The target is a GrdX family protein from Eubacteriales. Its site combines a helical stretch, rich in acidic and nonpolar side chains, with neighbouring loops. The binder is a helical miniprotein of 93 residues. All structures and outcomes here are predictions from a model, and none has been checked by experiment.

The target sequence is: MYRIVTNNRLCRDKYGSQVEMDYLENGSYLDVLLKVKDYIQKGWCLETHPMTGSLKPNQTPYKSVMISNRPVDREDFYNQEITMENSVSICQKFQAIRQTPDWPEHLREDYREVDLSLIEGALQKILNF

The starting binder is: SERRDLAEEFEERLESFRKRGDFAALIPFLRAFRDRLEARLEDPSEAVRRAVRFLHAHVRSLLWDAPDGDPERRAHYAEVLAEVEALEARLNQ

The two are predicted to dock like this:
Amino acid sequence: MYRIVTNNRLCRDKYGSQVEMDYLENGSYLDVLLKVKDYIQKGWCLETHPMTGSLKPNQTPYKSVMISNRPVDREDFYNQEITMENSVSICQKFQAIRQTPDWPEHLREDYREVDLSLIEGALQKILNF
Amino acid sequence: SERRDLAEEFEERLESFRKRGDFAALIPFLRAFRDRLEARLEDPSEAVRRAVRFLHAHVRSLLWDAPDGDPERRAHYAEVLAEVEALEARLNQ
């Protein structure tokens, strides 16, 4: 079973009826990563990398991550824990250097579209659309 | 699909320039990509519309992140940003 953790309204609107979803309406990029980290600690599997794309976590406000409950062996569990710890640390580091701007809404929508496109690549592979 | 759309192509190439630190080559790339999208404005597909949004978001982010100590680079990003904003405005008419 697949699940998306996202703060991106476009992802919720387009895929919320097709995929189980944690929609963090007022959540930050960091909040998404922390929620995913909690799932990984409970044995869920990362299906997408939490730092996918060329935009930095202090540039875009939005992130979608796909996870699944498929079995995770011990090596993969440790690698995914390290991945999530590193992702949280990188996000915190960049935001400490310079906070994500309070972008105007039309630019926020552009950032939402970038995030949607990235998660759609993973969804097409899994959902056979 | 197996074929990448314009936005995915843009993302991958942009990341390549950023990893190499080749910011001087990045400006001509952004302009060339903008020109490529402009050529398709007469009958824009959803792929073209997505690519324009991607270009706008990334150029704005490059300007935001540009070092204060490099005013020439900041000026180039600001010029490209203005060009891309004009392109996006034409799409939204």

The binder lays helix 3 along the target's helical residues from L107 to S117, reaching the loops around Q59 and W103. Binder helix 1 sits beside the target's S54. Every replacement is made in the binder, and each design is built on and compared with the incumbent, the best design so far.

Design 1 combines E8D, A57E and S61V. E8 in helix 1 has no lasting target contact, while A57 and S61 in helix 3 both hydrogen-bond to the target's Y111, A57 through backbone. The modeled complex suggests that these replacements loosen binding. No reliable pose emerges, so the cause is uncertain, though glutamate may fit poorly where alanine sat.

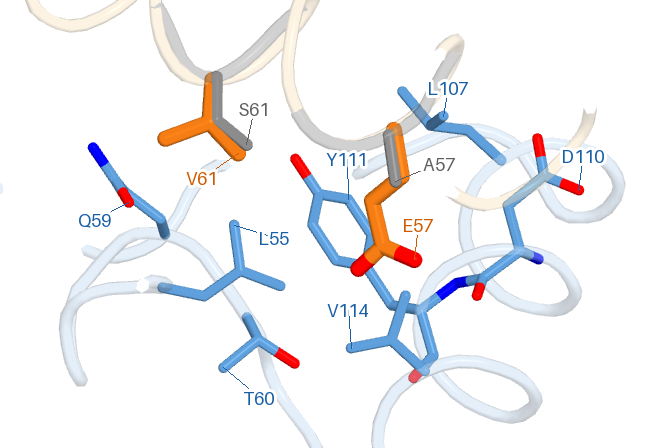
A57E and S61V overlaid on the earlier pose near target Q59 and Y111, with old side chains gray, new ones orange and target residues blue. The close-ups each come from a single predicted structure, whose polar contacts are dashed; some don't hold up in repeat predictions, and the text doesn't count them.

Design 2 makes E15T, R18T and H58I. E15 grazes the target's S54, R18 lies near the like-charged target K56, and H58 hydrogen-bonds to target S54 and rests on L55 and V114. Predicted binding comes out about equal to the incumbent's. The pose is uncertain, so this is weak evidence that these side chains are dispensable.

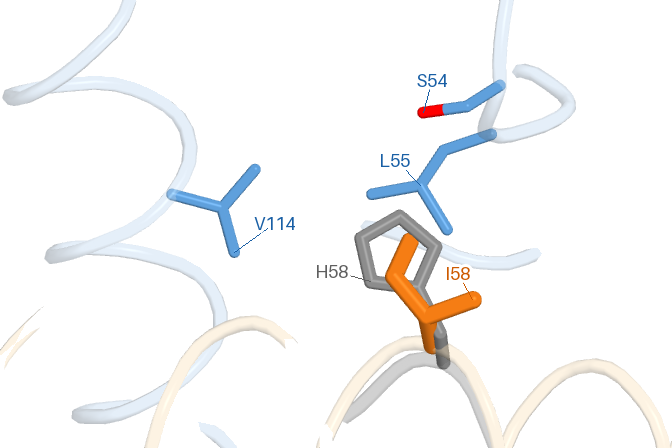
H58I beside target S54, L55 and V114.

Design 3 tries E11Q, A57S and H58Q. E11 and H58 both hydrogen-bond to the target's S54, and A57 sits against its Y111. The computed verdict is detrimental. Without a dependable pose, the loss cannot be traced to particular contacts.

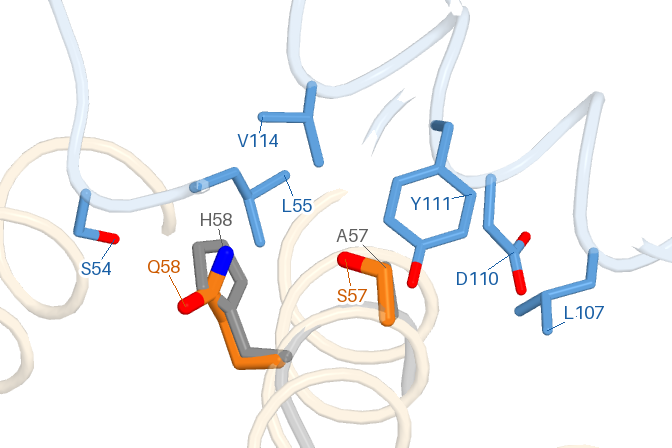
A57S and H58Q overlaid on the earlier pose near target S54, L55 and Y111.

Design 4 brings A57M, R60F and W64Q to helix 3. A57 meets the target's Y111, R60 lies on its W103 and L107, and W64 covers its R98, P101 and W103. Here the prediction is that binding deteriorates. The pose is again unresolved; crowding at 57 or 60 and the loss of tryptophan's broad ring are all plausible causes.

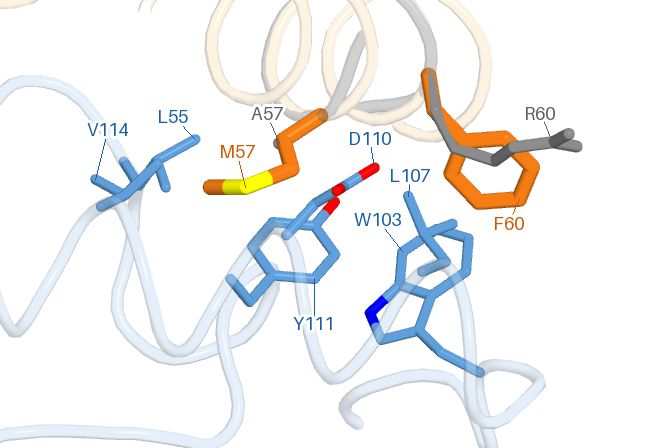
A57M and R60F overlaid on the earlier pose near target W103, L107 and Y111.

Design 5 makes one replacement, F54I, where the phenylalanine in helix 3 rests on the target's V114 and S117. Applied to the incumbent, it strongly favors binding in the model. I54 contacts target E113 and V114. Binder H58 loses its hydrogen bond to target S54, but helix 1 gains contacts: L14 and E15 with target S54, and E11 with L118. The smaller, branched side chain probably lets both helices settle more closely. This design becomes the incumbent.

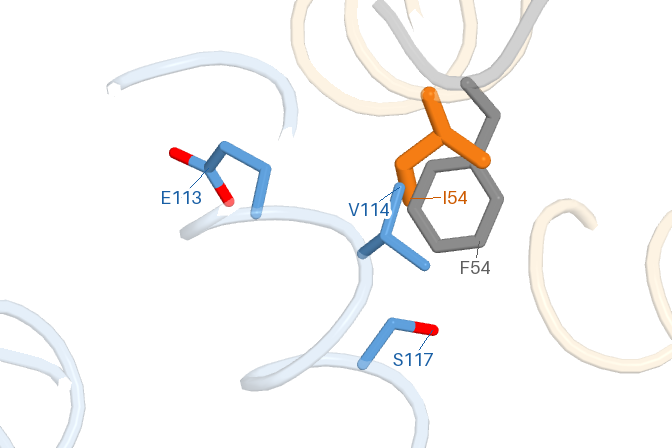
F54I among target E113, V114 and S117.

Design 6 combines L41G, H56R and A75R. H56 in helix 3 hydrogen-bonds to the target's D110; L41 in a loop and A75 in helix 4 make no persistent target contact. The variant's predicted grip is looser than before. R56 forms a salt bridge with target D110 and H58 regains its bond, but the recently gained helix 1 contacts vanish. A new charge pair does not guarantee a net gain.

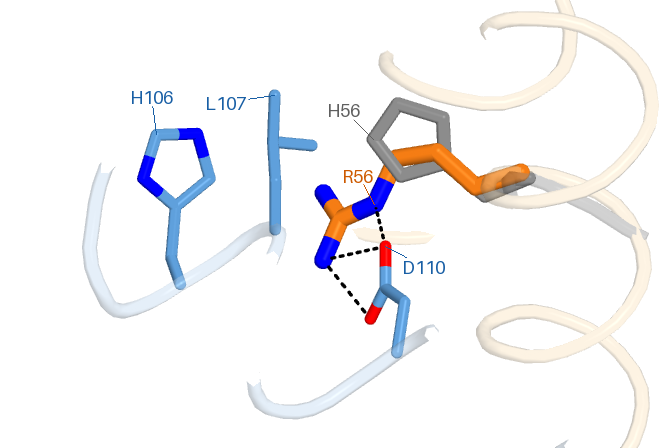
H56R near target H106, L107 and D110.

Design 7 makes E11R, R18L and R53K. E11 touches the target's S54 and L118, R18 bonds to its S54 backbone near the positive K56, and R53 pairs with its D110. The modeled complex suggests tighter binding. R11 hydrogen-bonds to target S117 and keeps L118, L18 withdraws from contact, and K53 lies on target D110 and E113 without a salt bridge. Binder H58 takes over from E15 in bonding to target S54. Arginine's reach at 11 and less repulsion at 18 may both help. All three replacements are carried forward.

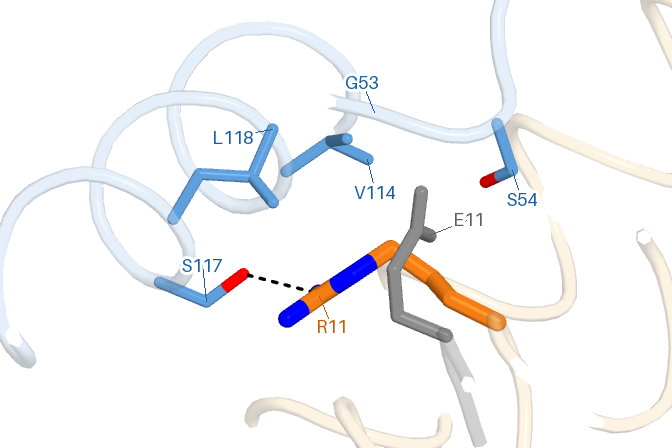
E11R near target S54, S117 and L118.

Design 8 takes H56R alone, replacing the histidine that hydrogen-bonds to the target's D110. Computed binding comes out about level with the incumbent's, which stays. R56 makes the salt bridge, and binder E88 no longer sits close to that aspartate. Perhaps trading one polar contact for another gains little when both compete with water. The result also suggests that H56R alone does not explain the loss in design 6.

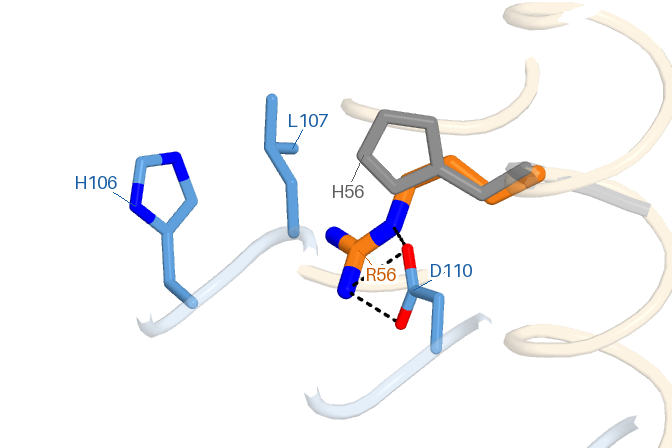
H56R beside target L107 and D110.

Design 9 tries R11I, S61T and E88D. R11 contacts the target's S117 and L118, S61 its Q59 and Y111, and E88 in helix 4 lies near its like-charged D110. The model's verdict is unfavorable. I11 keeps only target L118, T61 retains the serine's contacts and adds target L55, and D88 is out of contact. Apart from one lost hydrogen bond, the contacts offer little explanation.

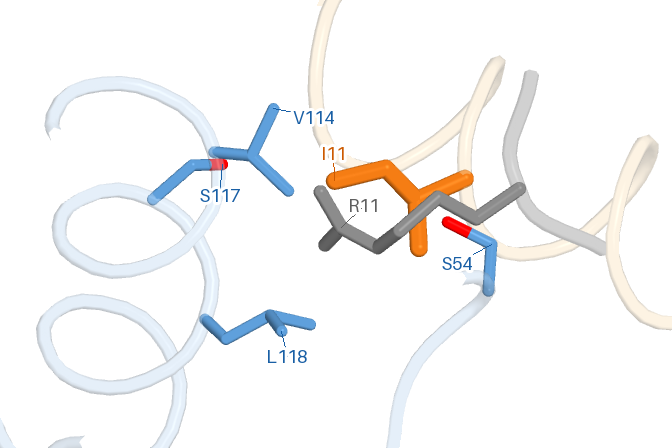
R11I near target S117 and L118.

Design 10 introduces R50I, K53L and H56L along helix 3. R50 forms salt bridges with the target's E113 and E120, K53 lies on its D110 and E113, and H56 bonds to its D110. Binding is predicted to deteriorate sharply. I50 and L56 merely brush the target, and L53 keeps only target E113. Binder R60 picks up target D110, but A57 loses its bond to target Y111. Nonpolar side chains probably leave this acidic patch short of partners.

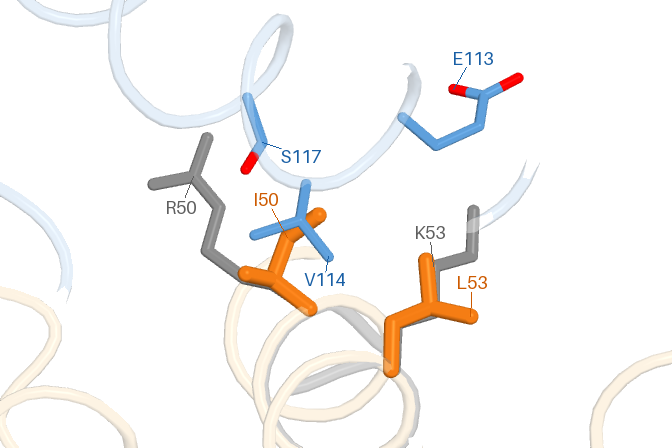
R50I and K53L near target E113, V114 and S117, with the old binder overlaid on the new pose.

Design 11 makes K53N, I54L and W64L. K53 touches the target's D110 and E113, I54 its V114, and W64 spreads across its loops, including N58, R98 and W103. Together they strongly disfavor binding in the model. No trustworthy pose results. Leucine cannot cover the area tryptophan does, though the other replacements may matter as much.

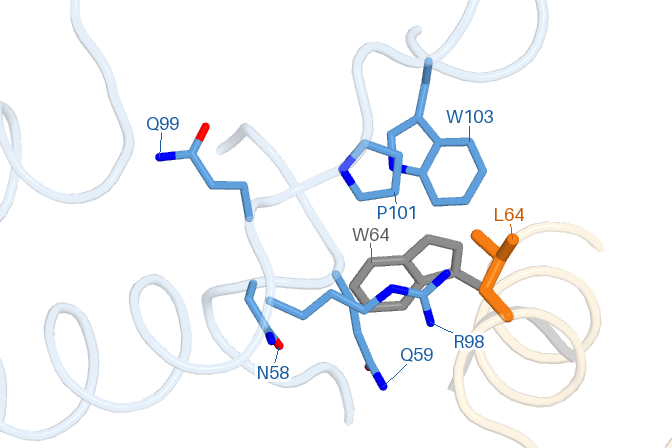
W64L overlaid on the earlier pose near target R98, P101 and W103.

Design 12 combines A25G, H56R and R60V. A25 in helix 2 has no regular target contact, H56 bonds to the target's D110, and R60 lies on its W103 and L107. The modeled grip is tighter than before. V60 keeps both contacts, R56 bridges to target D110 while also resting on it and L107, and E15 reaches target G53. Since H56R alone was neutral, the gain presumably involves its companions; a compact valine may suit the nonpolar patch and leave R56 room. This is the new incumbent.

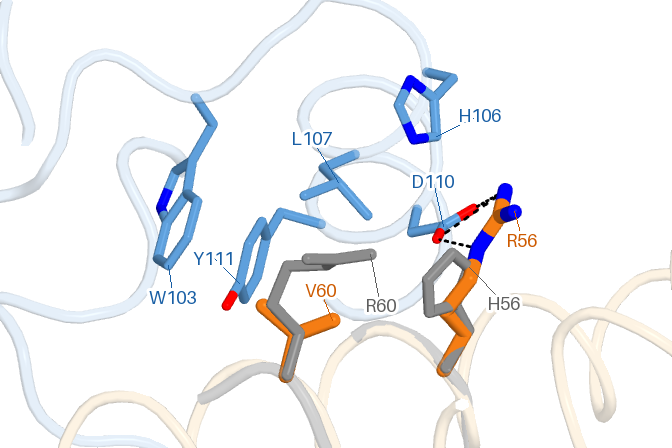
R60V and H56R near target W103, L107 and D110.

Design 13 takes A57E by itself. The alanine nestles against the target's D110 and Y111, with a backbone hydrogen bond to the latter. The model suggests much looser binding and finds no convincing pose. Glutamate probably both crowds this close contact and repels the target's aspartate.

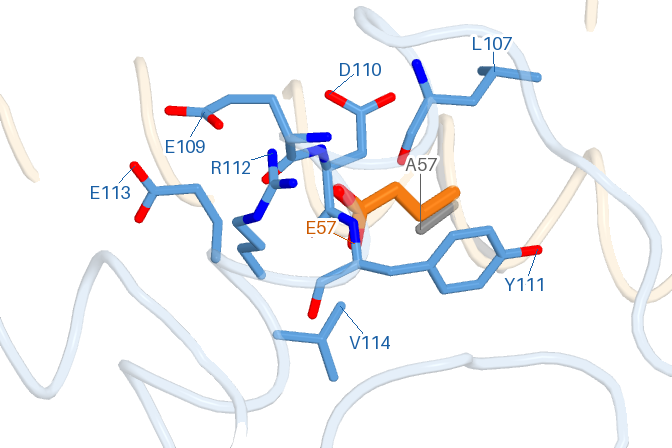
A57E overlaid on the earlier pose near target D110, Y111 and V114.

Design 14 makes R11I, L18V and V60A. R11 contacts the target's S54, S117 and L118, L18 skims its S54, and V60 rests on its W103 and L107. Predicted binding comes out about the same, and the incumbent stands. I11 keeps only target L118, A60 only target L107, and V18 nothing. New contacts from binder L14 and E15 to target S54 may compensate.

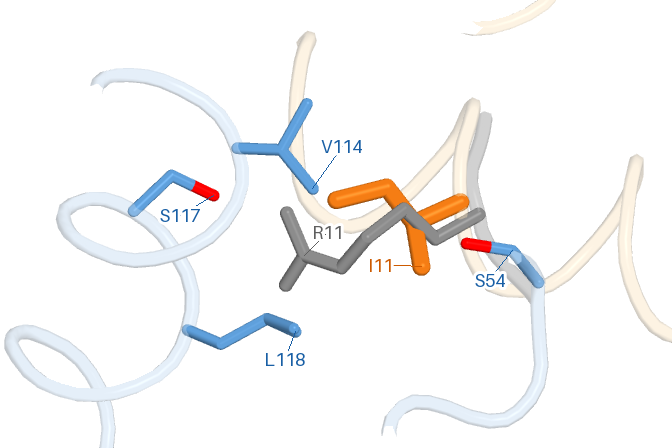
R11I beside target S54, S117 and L118.

Design 15 tries R11Q, K53R and R56L. R11 bonds to the target's S117, K53 lies on its D110 and E113, and R56 forms the salt bridge to its D110. The computed verdict is severely detrimental. The binder shifts, Q11 loses contact, L56 hardly reaches target D110, and A57 loses its bond to target Y111. R53 now pairs with target D110, apparently without making up for these losses.

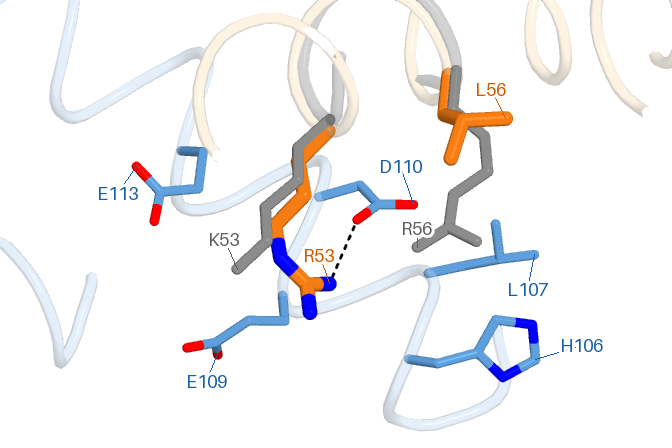
K53R and R56L near target L107, D110 and E113.

Design 16 brings E15Y, R50Y and S61A. E15 touches the target's G53, R50 bridges its E113 and E120, and S61 contacts its Q59 and Y111. The prediction is that binding falls steeply. Y15 makes no lasting contact, and A61 bonds to target Y111 through backbone. Y50 bonds to the target's E113 backbone but forms no salt bridges, while binder R11 loses its contacts. The lost charge pairs and loosened helix 1 are likely contributors.

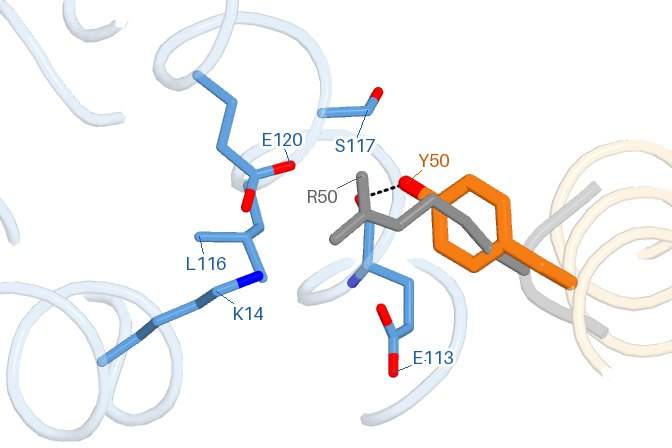
R50Y near target E113, S117 and E120.

Design 17 combines A7M, R11L and V60L. A7 in helix 1 grazes the target's S117, R11 hydrogen-bonds to it, and V60 sits on target W103 and L107. These replacements are expected to disfavor binding. M7 loses contact, L11 only brushes the surface, and L60 keeps both partners, while R56 packs less against target D110. Leucine at 60 may crowd that neighbour, but its effect is not isolated.

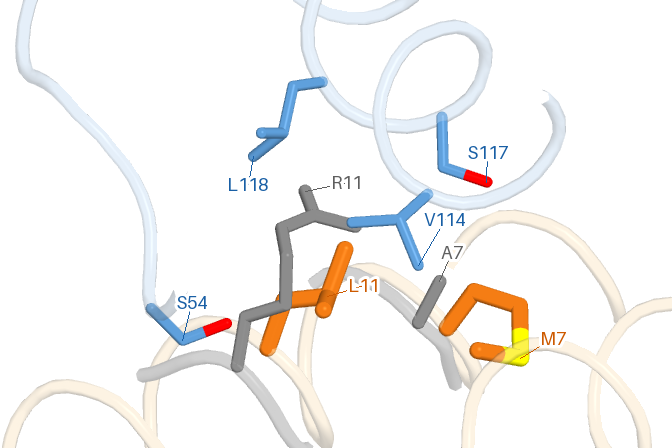
R11L and A7M near target S54, S117 and L118.

Design 18 makes L14M, L18F and R50Y. Both helix 1 leucines lightly touch the target's S54, and R50 pairs with its E113 and E120. The predicted grip is looser than the incumbent's. M14 and F18 remain marginal, and Y50 bonds to the backbone of target E113 and S117. Binder R3 picks up target E120, which may partly offset the lost salt bridges.

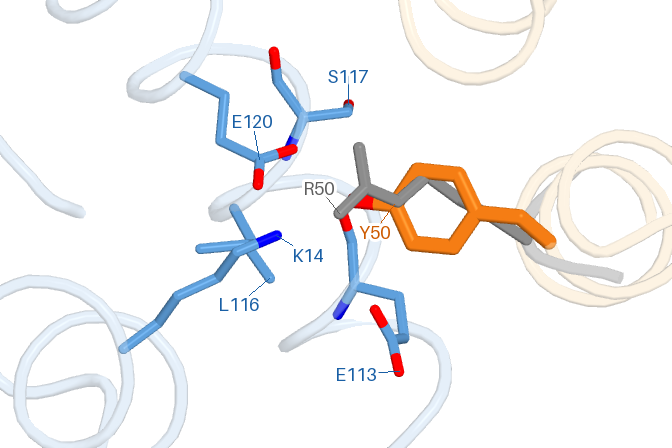
R50Y beside target K14, E113, S117 and E120.

The overall best is design 12, carrying E11R, R18L, A25G, R53K, F54I, H56R and R60V. Its interface is modeled with confidence, and it is predicted to bind far better than the starting binder.

Its sequence is: SERRDLAEEFRERLESFLKRGDFAGLIPFLRAFRDRLEARLEDPSEAVRRAVKILRAHVVSLLWDAPDGDPERRAHYAEVLAEVEALEARLNQ

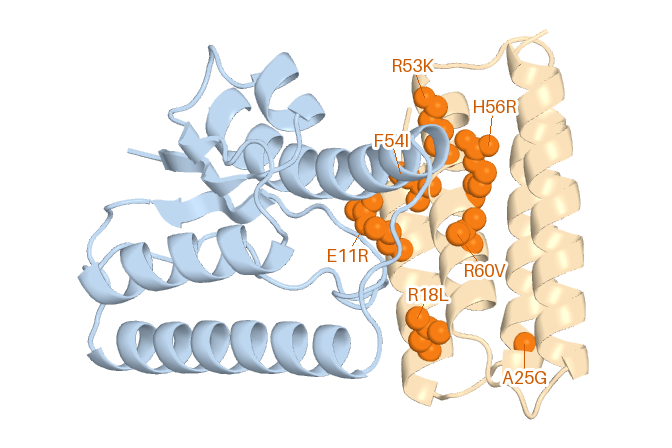
The final complex, with the target pale blue, the binder pale orange and side chains that differ from the start as orange spheres.

For this target, the predictions favor a helix that sets positive side chains along the acidic patch and compact ones where the surfaces meet closely. Binder R50 pairs with target E113 and E120, K53 lies over target D110 and E113, and position 56 offers target D110 an arginine or histidine. Every design that removes the charge at 50 or puts leucine at 56 fares worse, though always with other replacements present.

The clearest evidence comes from single replacements: isoleucine is much preferred to phenylalanine at binder position 54, against target V114, and alanine to glutamate at 57, against target D110 and Y111. Less directly, the predictions favor a small nonpolar residue at 60 over target W103 and L107, serine at 61 for target Y111, and tryptophan at 64 across the target's loops. Binder H58 and D65 complete the interface at target S54 and K56, respectively. In helix 1, R11 reaches target S117 and L118, although isoleucine there is tolerated in one combination. The changes to avoid are added bulk or negative charge at 57, a smaller side chain at 64, and nonpolar residues facing the target's carboxylates.